# A nanobody interface with 6-carboxy-5,6,7,8-tetrahydropterin synthase

The target is 6-carboxy-5,6,7,8-tetrahydropterin synthase from Pseudomonadota.

Target sequence: MFGLTVRDQMMVTHSLNGDVFGPAQKLHGTTYVVDVTFERHQLDKNDLIVEADLAVQLLREVLGEFDMQNLDERLEFEGRNTTTEFMAGVVFERMANAVRQGRLGDSGKGLSSLRVTLSGSQVVWATYHAGI

Starting nanobody, numbered sequentially along the chain: EVQLVESGGGLVQPGGSLTLSCAASGFTLSFYAMAWYRQAPGKKRELVAGILAGGRTVYDDSVKGRFTISRDNAKNSVYLQMNSLRAEDTAVYYCARVLGSFSESSVDVWGQGTLVTVSS

Predicted complex (target, then binder):
Amino acid sequence: MFGLTVRDQMMVTHSLNGDVFGPAQKLHGTTYVVDVTFERHQLDKNDLIVEADLAVQLLREVLGEFDMQNLDERLEFEGRNTTTEFMAGVVFERMANAVRQGRLGDSGKGLSSLRVTLSGSQVVWATYHAGI
Amino acid sequence: EVQLVESGGGLVQPGGSLTLSCAASGFTLSFYAMAWYRQAPGKKRELVAGILAGGRTVYDDSVKGRFTISRDNAKNSVYLQMNSLRAEDTAVYYCARVLGSFSESSVDVWGQGTLVTVSS
Repeated sequence: MFGLTVRDQMMVTHSLNGDVFGPAQKLHGTTYVVDVTFERHQLDKNDLIVEADLAVQLLREVLGEFDMQNLDERLEFEGRNTTTEFMAGVVFERMANAVRQGRLGDSGKGLSSLRVTLSGSQVVWATYHAGI
Repeated sequence: EVQLVESGGGLVQPGGSLTLSCAASGFTLSFYAMAWYRQAPGKKRELVAGILAGGRTVYDDSVKGRFTISRDNAKNSVYLQMNSLRAEDTAVYYCARVLGSFSESSVDVWGQGTLVTVSS
């Protein structure tokens, strides 16, 4: 299986509910480094996985929804902890929806799966990986 | 492919009850807000009830206390329990996946609809 990874970042603020989170229960800032890997079994007609510039632009657009935002103010996330794991799933879903809508052109039609990794630190990161 | 499939509609007498079901496929329900809309003959499609990813619900004033929206993320399904049904509840009911607010313009996926008829 072939994979192409693009990387970008977003800065958010949020708080997490539950004693397990300790200091993260208070409002704090997190900078997430975000890797999205586009996966396919066969290269397209140009021997590409996807057009890299389109993939970079799409990731920037998706992260722009959250960048410099307080995630606690987003109604859609009310009642959920915006953990690194949860946000990896959210970014995955935004990327997958955009791919299904044709935002990566014809080359995006042959993708089989996405892998999304969020790193909020240099030592721990979370991944969500699923078919599309 | 992303799909929403409603079921449970039918003919019911005033004061009766029905449970509508919405089976979702092609996506993970737990990341999304979901809603039921309805459209009566000659009227615009209007929000009935919504449920956020975290479980908080909203209701149109006309159905408060009579209808309950719920979700089962493990079954990838959304439900609308309708009690104390009235003739004015007669409509086609649509399951919807919603991005952001519960405005109709924020719906990105619609189901096919299921007809509910409340009649003597």

All structures and binding effects described here are computed predictions that only experiments could confirm.

## The CDR1 and CDR2 contacts

Binder Ala53, in CDR2, only grazes target Glu76 and Arg80. What happens when A53S gives it a hydroxyl group?

The modelled interface improves, and this candidate becomes the incumbent, the best design so far and the basis for the next replacement. Ser53 forms a hydrogen bond to the backbone of target Glu76, while a backbone hydrogen bond between binder Gly54 and target Glu78 is lost. Serine probably helps by reaching a polar partner with very little added bulk.

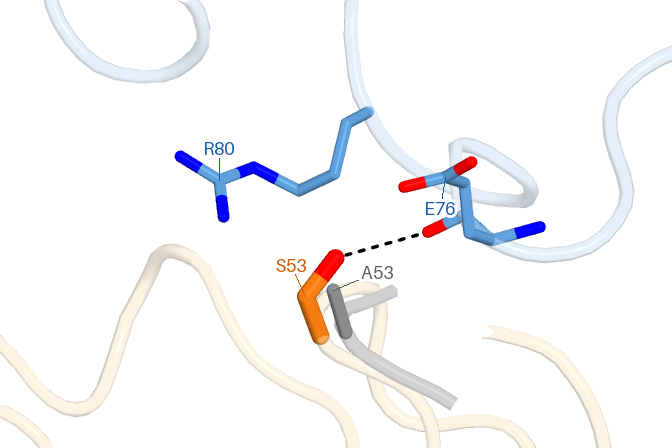
A53S beside target Glu76 and Arg80, with the old side chain in gray, the new one in orange and target residues in blue. Only one of the repeated predictions is pictured each time, with dashes for its possible hydrogen bonds; the text counts only contacts that most of the models share.

In CDR1, binder Thr28 makes a hydrogen bond to Tyr128 on a target strand. How does T28N fare?

The replacement is predicted to be beneficial and is carried forward. Asn28 bonds to the same tyrosine, so the contacts alone do not explain the gain.

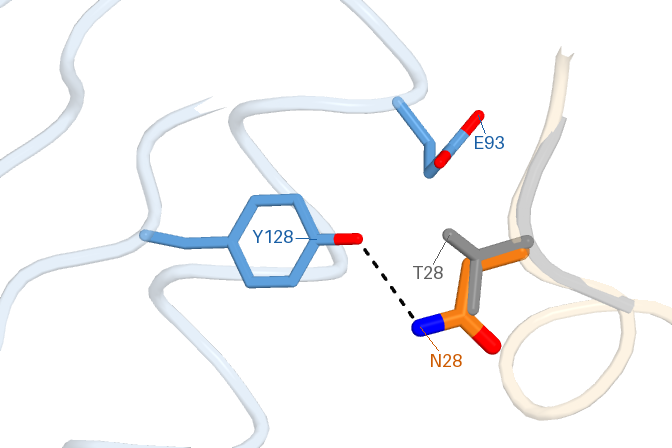
T28N with target Glu93 and Tyr128.

Binder Leu52, in CDR2, rests against target Leu75 and Glu78. What is the effect of an aromatic ring here, L52F?

The modelled interface deteriorates, so Leu52 stays. Phe52 still meets Leu75 but loses Glu78, although binder Gly54 regains its backbone bond to that glutamate. The rigid ring may fit between the two target residues less well than leucine does.

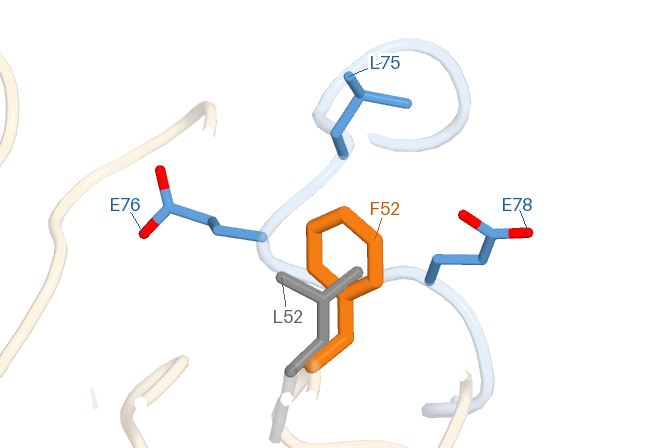
L52F with target Leu75, Glu76 and Glu78.

Binder Phe31, in CDR1, lies against the target's helical residues Phe86, Gly89, Val90 and Glu93, as well as Tyr128, while binder Ser53 bonds to the Glu76 backbone. What follows from F31L/S53P?

The pair is predicted to be strongly deleterious and is dropped. The nanobody can no longer be placed reliably on the target. Leucine offers less surface than phenylalanine, and proline removes the hydroxyl while constraining the backbone, but this candidate cannot separate their effects.

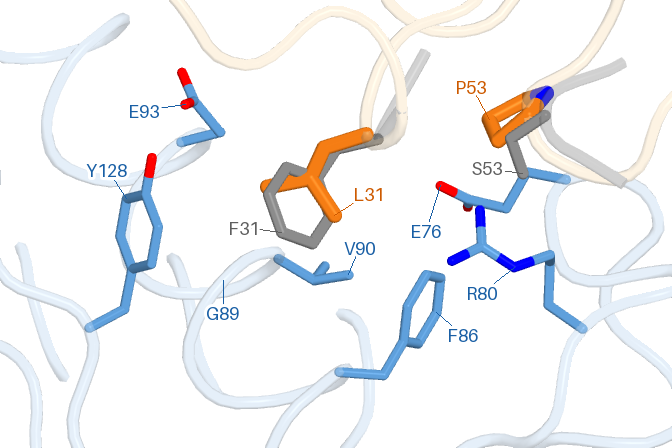
F31L/S53P with target Glu76, Arg80, Phe86, Gly89, Val90, Glu93 and Tyr128.

Binder Arg56, in CDR2, lies along target Glu78 and forms a salt bridge with it. What does R56Y do?

The modelled interface deteriorates sharply, and the incumbent stands. No dependable binding arrangement emerges. Tyrosine cannot supply a positive charge, which suggests that pairing with this acidic loop residue matters.

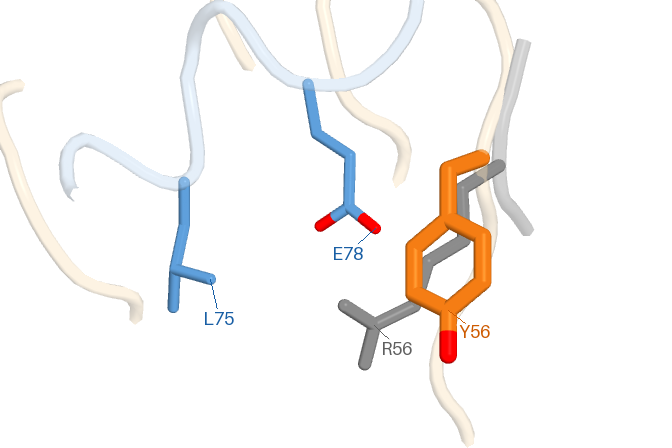
R56Y with target Leu75 and Glu78.

## Around target Leu75 to Arg80

Neither binder Ala33 in CDR1 nor Val98 in CDR3 has a steady contact with the target. How does A33H/V98T compare with the incumbent?

The modelled interface improves greatly, and both replacements are carried forward. His33 makes a hydrogen bond to the backbone of target Leu75 and sits against Glu76, which binder Leu99 now also meets. Binder Leu52 loses its contact with Leu75, and Ser53 loses its bond to Glu76. Histidine is the likelier contributor, since Thr98 has no steady target contact, but an indirect effect of threonine on CDR3 cannot be excluded.

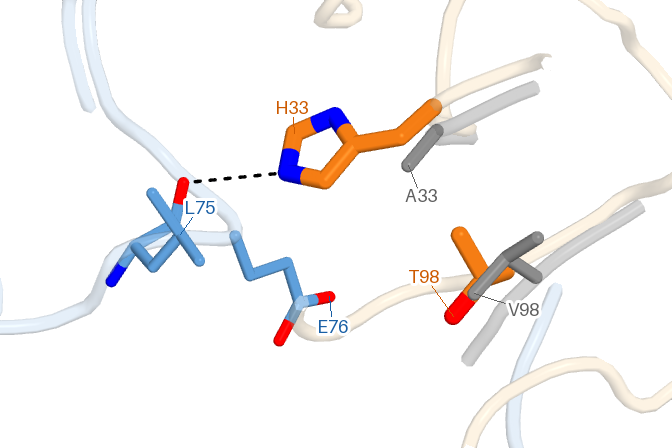
A33H/V98T with target Leu75 and Glu76.

Binder Gly54, in CDR2, lightly brushes the target loop at Glu78, Gly79 and Arg80. What comes of adding a side chain with G54H?

This replacement is predicted to be strongly deleterious, so glycine remains. His54 touches all of those loop residues and bonds to the Glu78 backbone, which leaves the loss unexplained by contacts. Glycine may allow a backbone shape or a close approach that histidine can match only with strain.

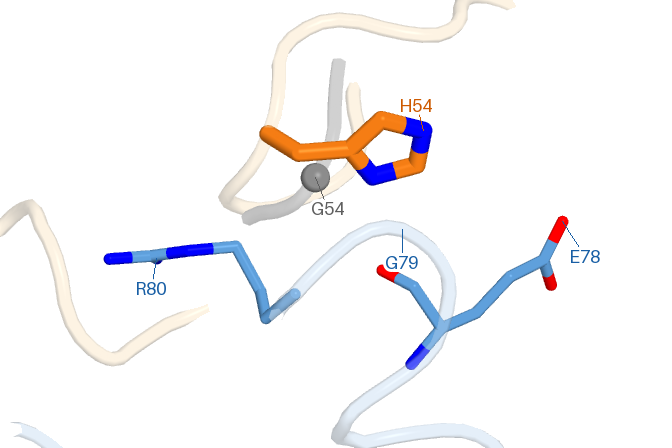
G54H with target Glu78, Gly79 and Arg80.

## The helical face and its neighboring loop

Binder Tyr32, in CDR1, leans on target Glu93 and forms hydrogen bonds with both Glu93 and Asn97. How does a different polar ring, Y32H, perform?

The modelled interface deteriorates severely, and Tyr32 is kept. The candidate has no trustworthy docked position. Histidine is shorter and probably cannot reproduce tyrosine's combination of ring contact and hydrogen bonding along the helix.

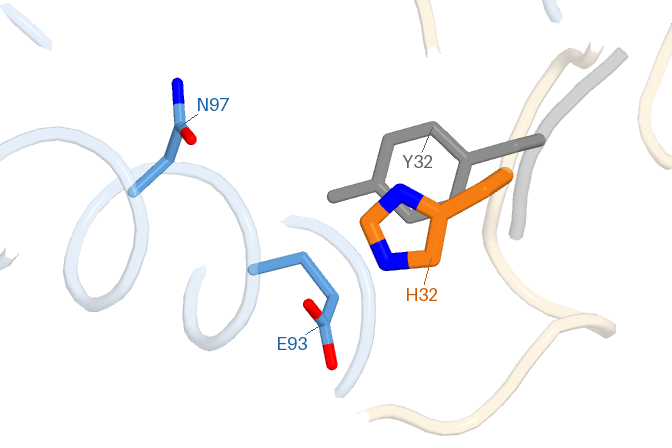
Y32H with target Glu93 and Asn97.

In the incumbent, binder Phe31 covers target Phe86, Gly89, Val90 and Glu93. What does F31L do on its own?

It is predicted to be strongly deleterious and is not adopted. The nanobody's placement again becomes uncertain, this time without any proline at position 53. Because target Gly89 has no side chain, it plausibly leaves a shallow hollow that a flat ring fills better than branched leucine.

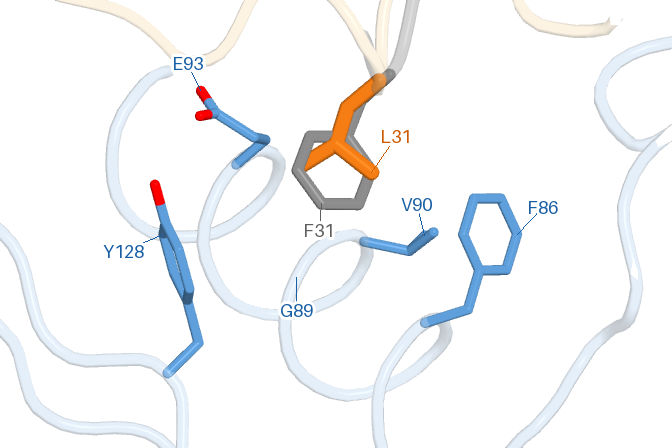
F31L with target Phe86, Gly89, Val90, Glu93 and Tyr128.

Binder Ser53 now only skims target Glu76 and Arg80. With one acidic and one basic neighbor, what is the result of S53E?

The modelled interface deteriorates markedly, so serine stays. The prediction yields no reliable complex. Repulsion from target Glu76 and Glu78 might outweigh any attraction to Arg80, or glutamate may simply be too large.

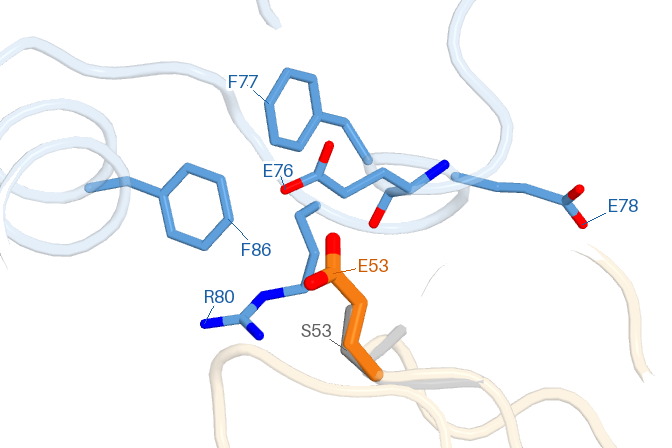
S53E, laid onto the incumbent's pose, with target Glu76, Phe77, Glu78, Arg80 and Phe86.

Binder Arg97, in CDR3, makes a hydrogen bond to target Asn97, which happens to share its number. What happens with R97N?

The change is predicted to be highly deleterious, and the incumbent is unchanged. The binder's new asparagine has no steady target contact. Hydrogen bonds also disappear from binder Asn28 to target Glu93, from Tyr32 to target Asn97 and from His33 to target Leu75. Binder Leu99 gains contact with target Arg94 and Asn97, and Arg56 with target Glu78, without making up the loss. Arginine's reach may help hold the nanobody in an orientation that suits CDR1.

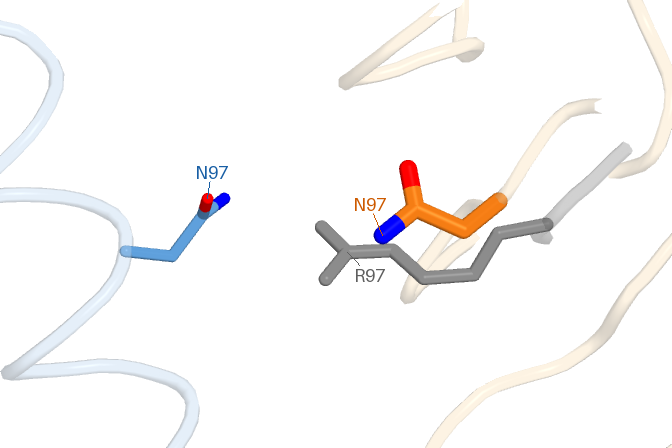
Binder replacement R97N with target Asn97.

Back in CDR2, binder Ser53 has only glancing contact with target Glu76 and Arg80. How does a hydrophobic replacement, S53L, fare?

The modelled interface deteriorates substantially, and the candidate is set aside. Leu53 presses against target Glu76, Phe77 and Phe86, but binder His33 loses its bond to Leu75 and Leu52 loses Glu78. Binder Leu99 trades target Glu76 for Arg94, and binder Arg97 comes near the like charge of target Arg100. Taken with S53E, this suggests that a larger side chain here displaces the surrounding interface.

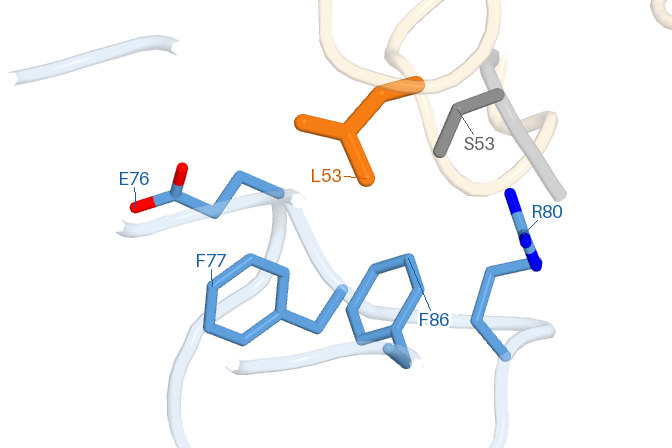
S53L with target Glu76, Phe77, Arg80 and Phe86.

## The CDR1 and CDR3 contacts

Binder His33 bonds to the backbone of target Leu75 and rests on Glu76. What is the effect of H33I?

It is predicted to be deleterious, so histidine is retained. Ile33 touches both target residues, but its side chain cannot form the hydrogen bond, and binder Leu99 loses Glu76. In CDR2, Leu52 regains target Leu75, Ser53 bonds to target Arg80 and Gly54 recovers its backbone bond to target Glu78. These gains apparently fall short of what histidine's polar ring provides.

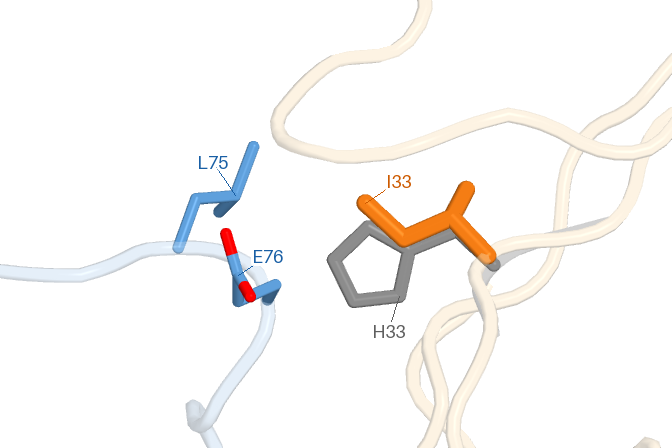
H33I with target Leu75 and Glu76.

Binder Phe27 scarcely reaches target Glu93, whereas Phe31 sits against target Phe86, Gly89, Val90 and Glu93. What does F27M/F31M do to these CDR1 contacts?

The modelled interface deteriorates greatly, and both phenylalanines stay. Each methionine keeps the partners of the residue it replaces, so the contacts give no explanation. A flexible chain may fit the helix less snugly at position 31, or Phe27 may support the shape of CDR1. Neither replacement is tested alone.

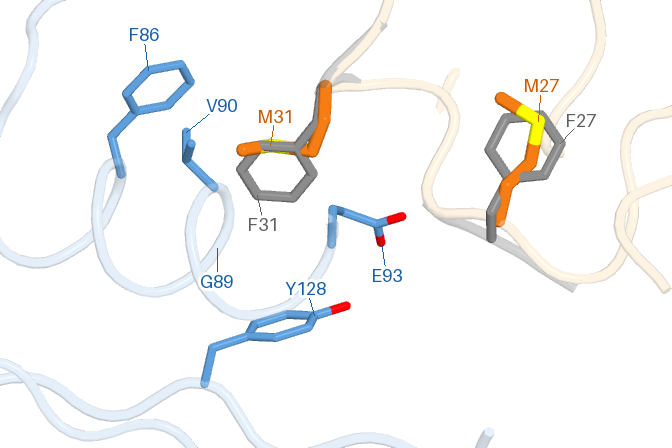
F27M/F31M with target Phe86, Gly89, Val90, Glu93 and Tyr128.

Binder Leu99, in CDR3, lies against target Glu76. What follows when L99G removes its side chain?

The replacement is predicted to be strongly deleterious and is discarded. Gly99 retains only a faint contact with Glu76. Lost packing surface and a more flexible CDR3 are both plausible causes.

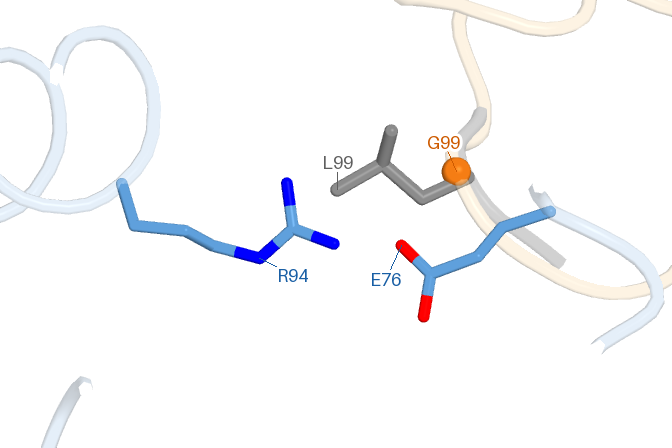
L99G with target Glu76 and Arg94.

Binder Phe31 meets target Glu93 along with Phe86, Gly89 and Val90, and binder His33 meets target Glu76 and the Leu75 backbone. How does F31R/H33K fare, with a positive charge near each glutamate?

The modelled interface deteriorates sharply, leaving the incumbent in place. No convincing bound arrangement is predicted. Nearby acids probably cannot repay the cost of losing both rings and placing charge against a largely nonpolar patch, though each replacement's share is unknown.

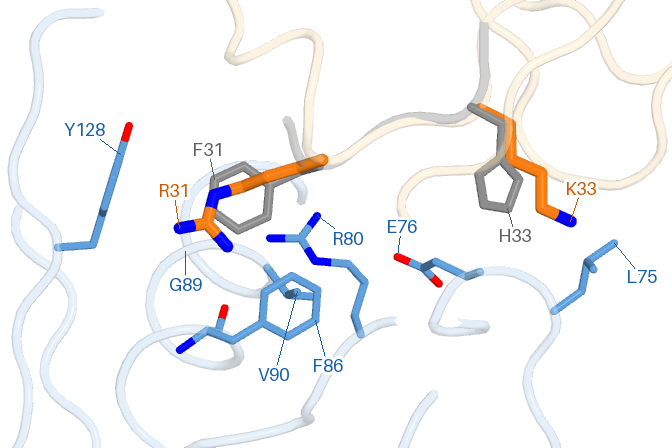
F31R/H33K, laid onto the incumbent's pose, with target Leu75, Glu76, Arg80, Phe86, Gly89, Val90 and Tyr128.

Binder Gly26 bonds through its backbone to target Arg100. Binder Asn28 does likewise to target Glu93 and also bonds to Tyr128. What is the outcome of G26Y/N28K in CDR1?

The pair is predicted to be deleterious and is not kept. Both backbone bonds survive, but Lys28 lacks the bond to Tyr128, and Tyr26 adds no new contact. The missing bond is a likely cause, although replacing glycine could carry its own cost.

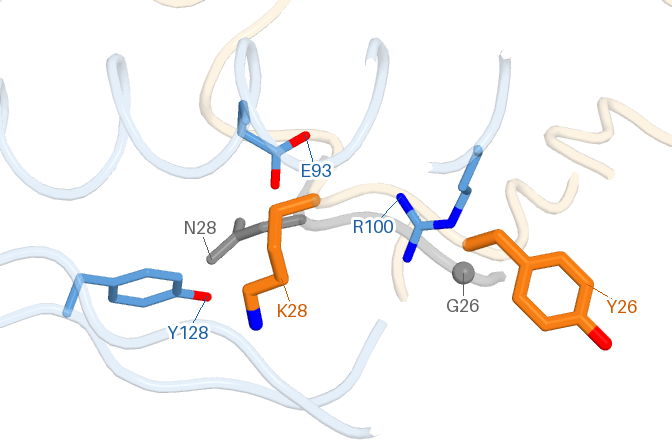
G26Y/N28K with target Glu93, Arg100 and Tyr128.

## The whole interface

The best design overall carries T28N/A33H/A53S/V98T. Its modelled interface improves greatly on the starting one and is predicted with confidence.

Final nanobody sequence: EVQLVESGGGLVQPGGSLTLSCAASGFNLSFYHMAWYRQAPGKKRELVAGILSGGRTVYDDSVKGRFTISRDNAKNSVYLQMNSLRAEDTAVYYCARTLGSFSESSVDVWGQGTLVTVSS

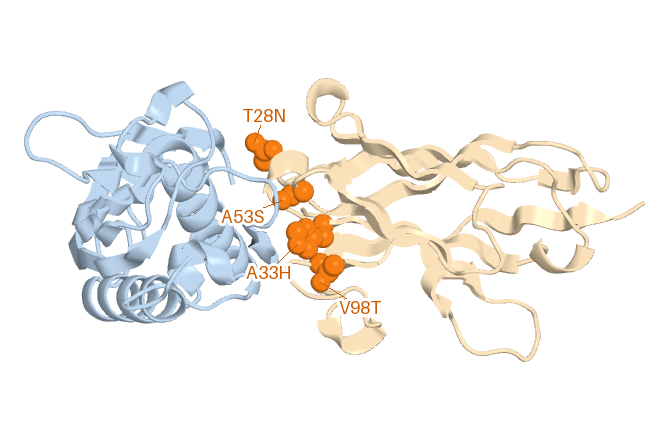
The final complex, with the target in pale blue, the binder in pale orange and the side chains that differ from the start as orange spheres.

On the target's helical face, the predictions favor a binder with Phe31 over target Phe86, Gly89 and Val90, Tyr32 bonding to target Glu93 and Asn97, and the long Arg97 side chain reaching that same asparagine. Beside target Tyr128, they prefer asparagine at binder position 28.

Along target Leu75 to Arg80, they favor a polar ring, His33, at the Leu75 backbone, aliphatic Leu99 and Leu52 against Glu76 and Glu78 respectively, and positively charged Arg56 paired with Glu78. Binder positions 53 and 54 do best when small, with serine and glycine the preferred residues among those tried.

The predictions argue against adding bulk at those small CDR2 positions, replacing the CDR1 rings, removing the charge at position 56 or shortening the side chains at 97 and 99. A side chain that touches more of this target can still lower predicted binding, so each replacement is best judged by what happens across the whole interface.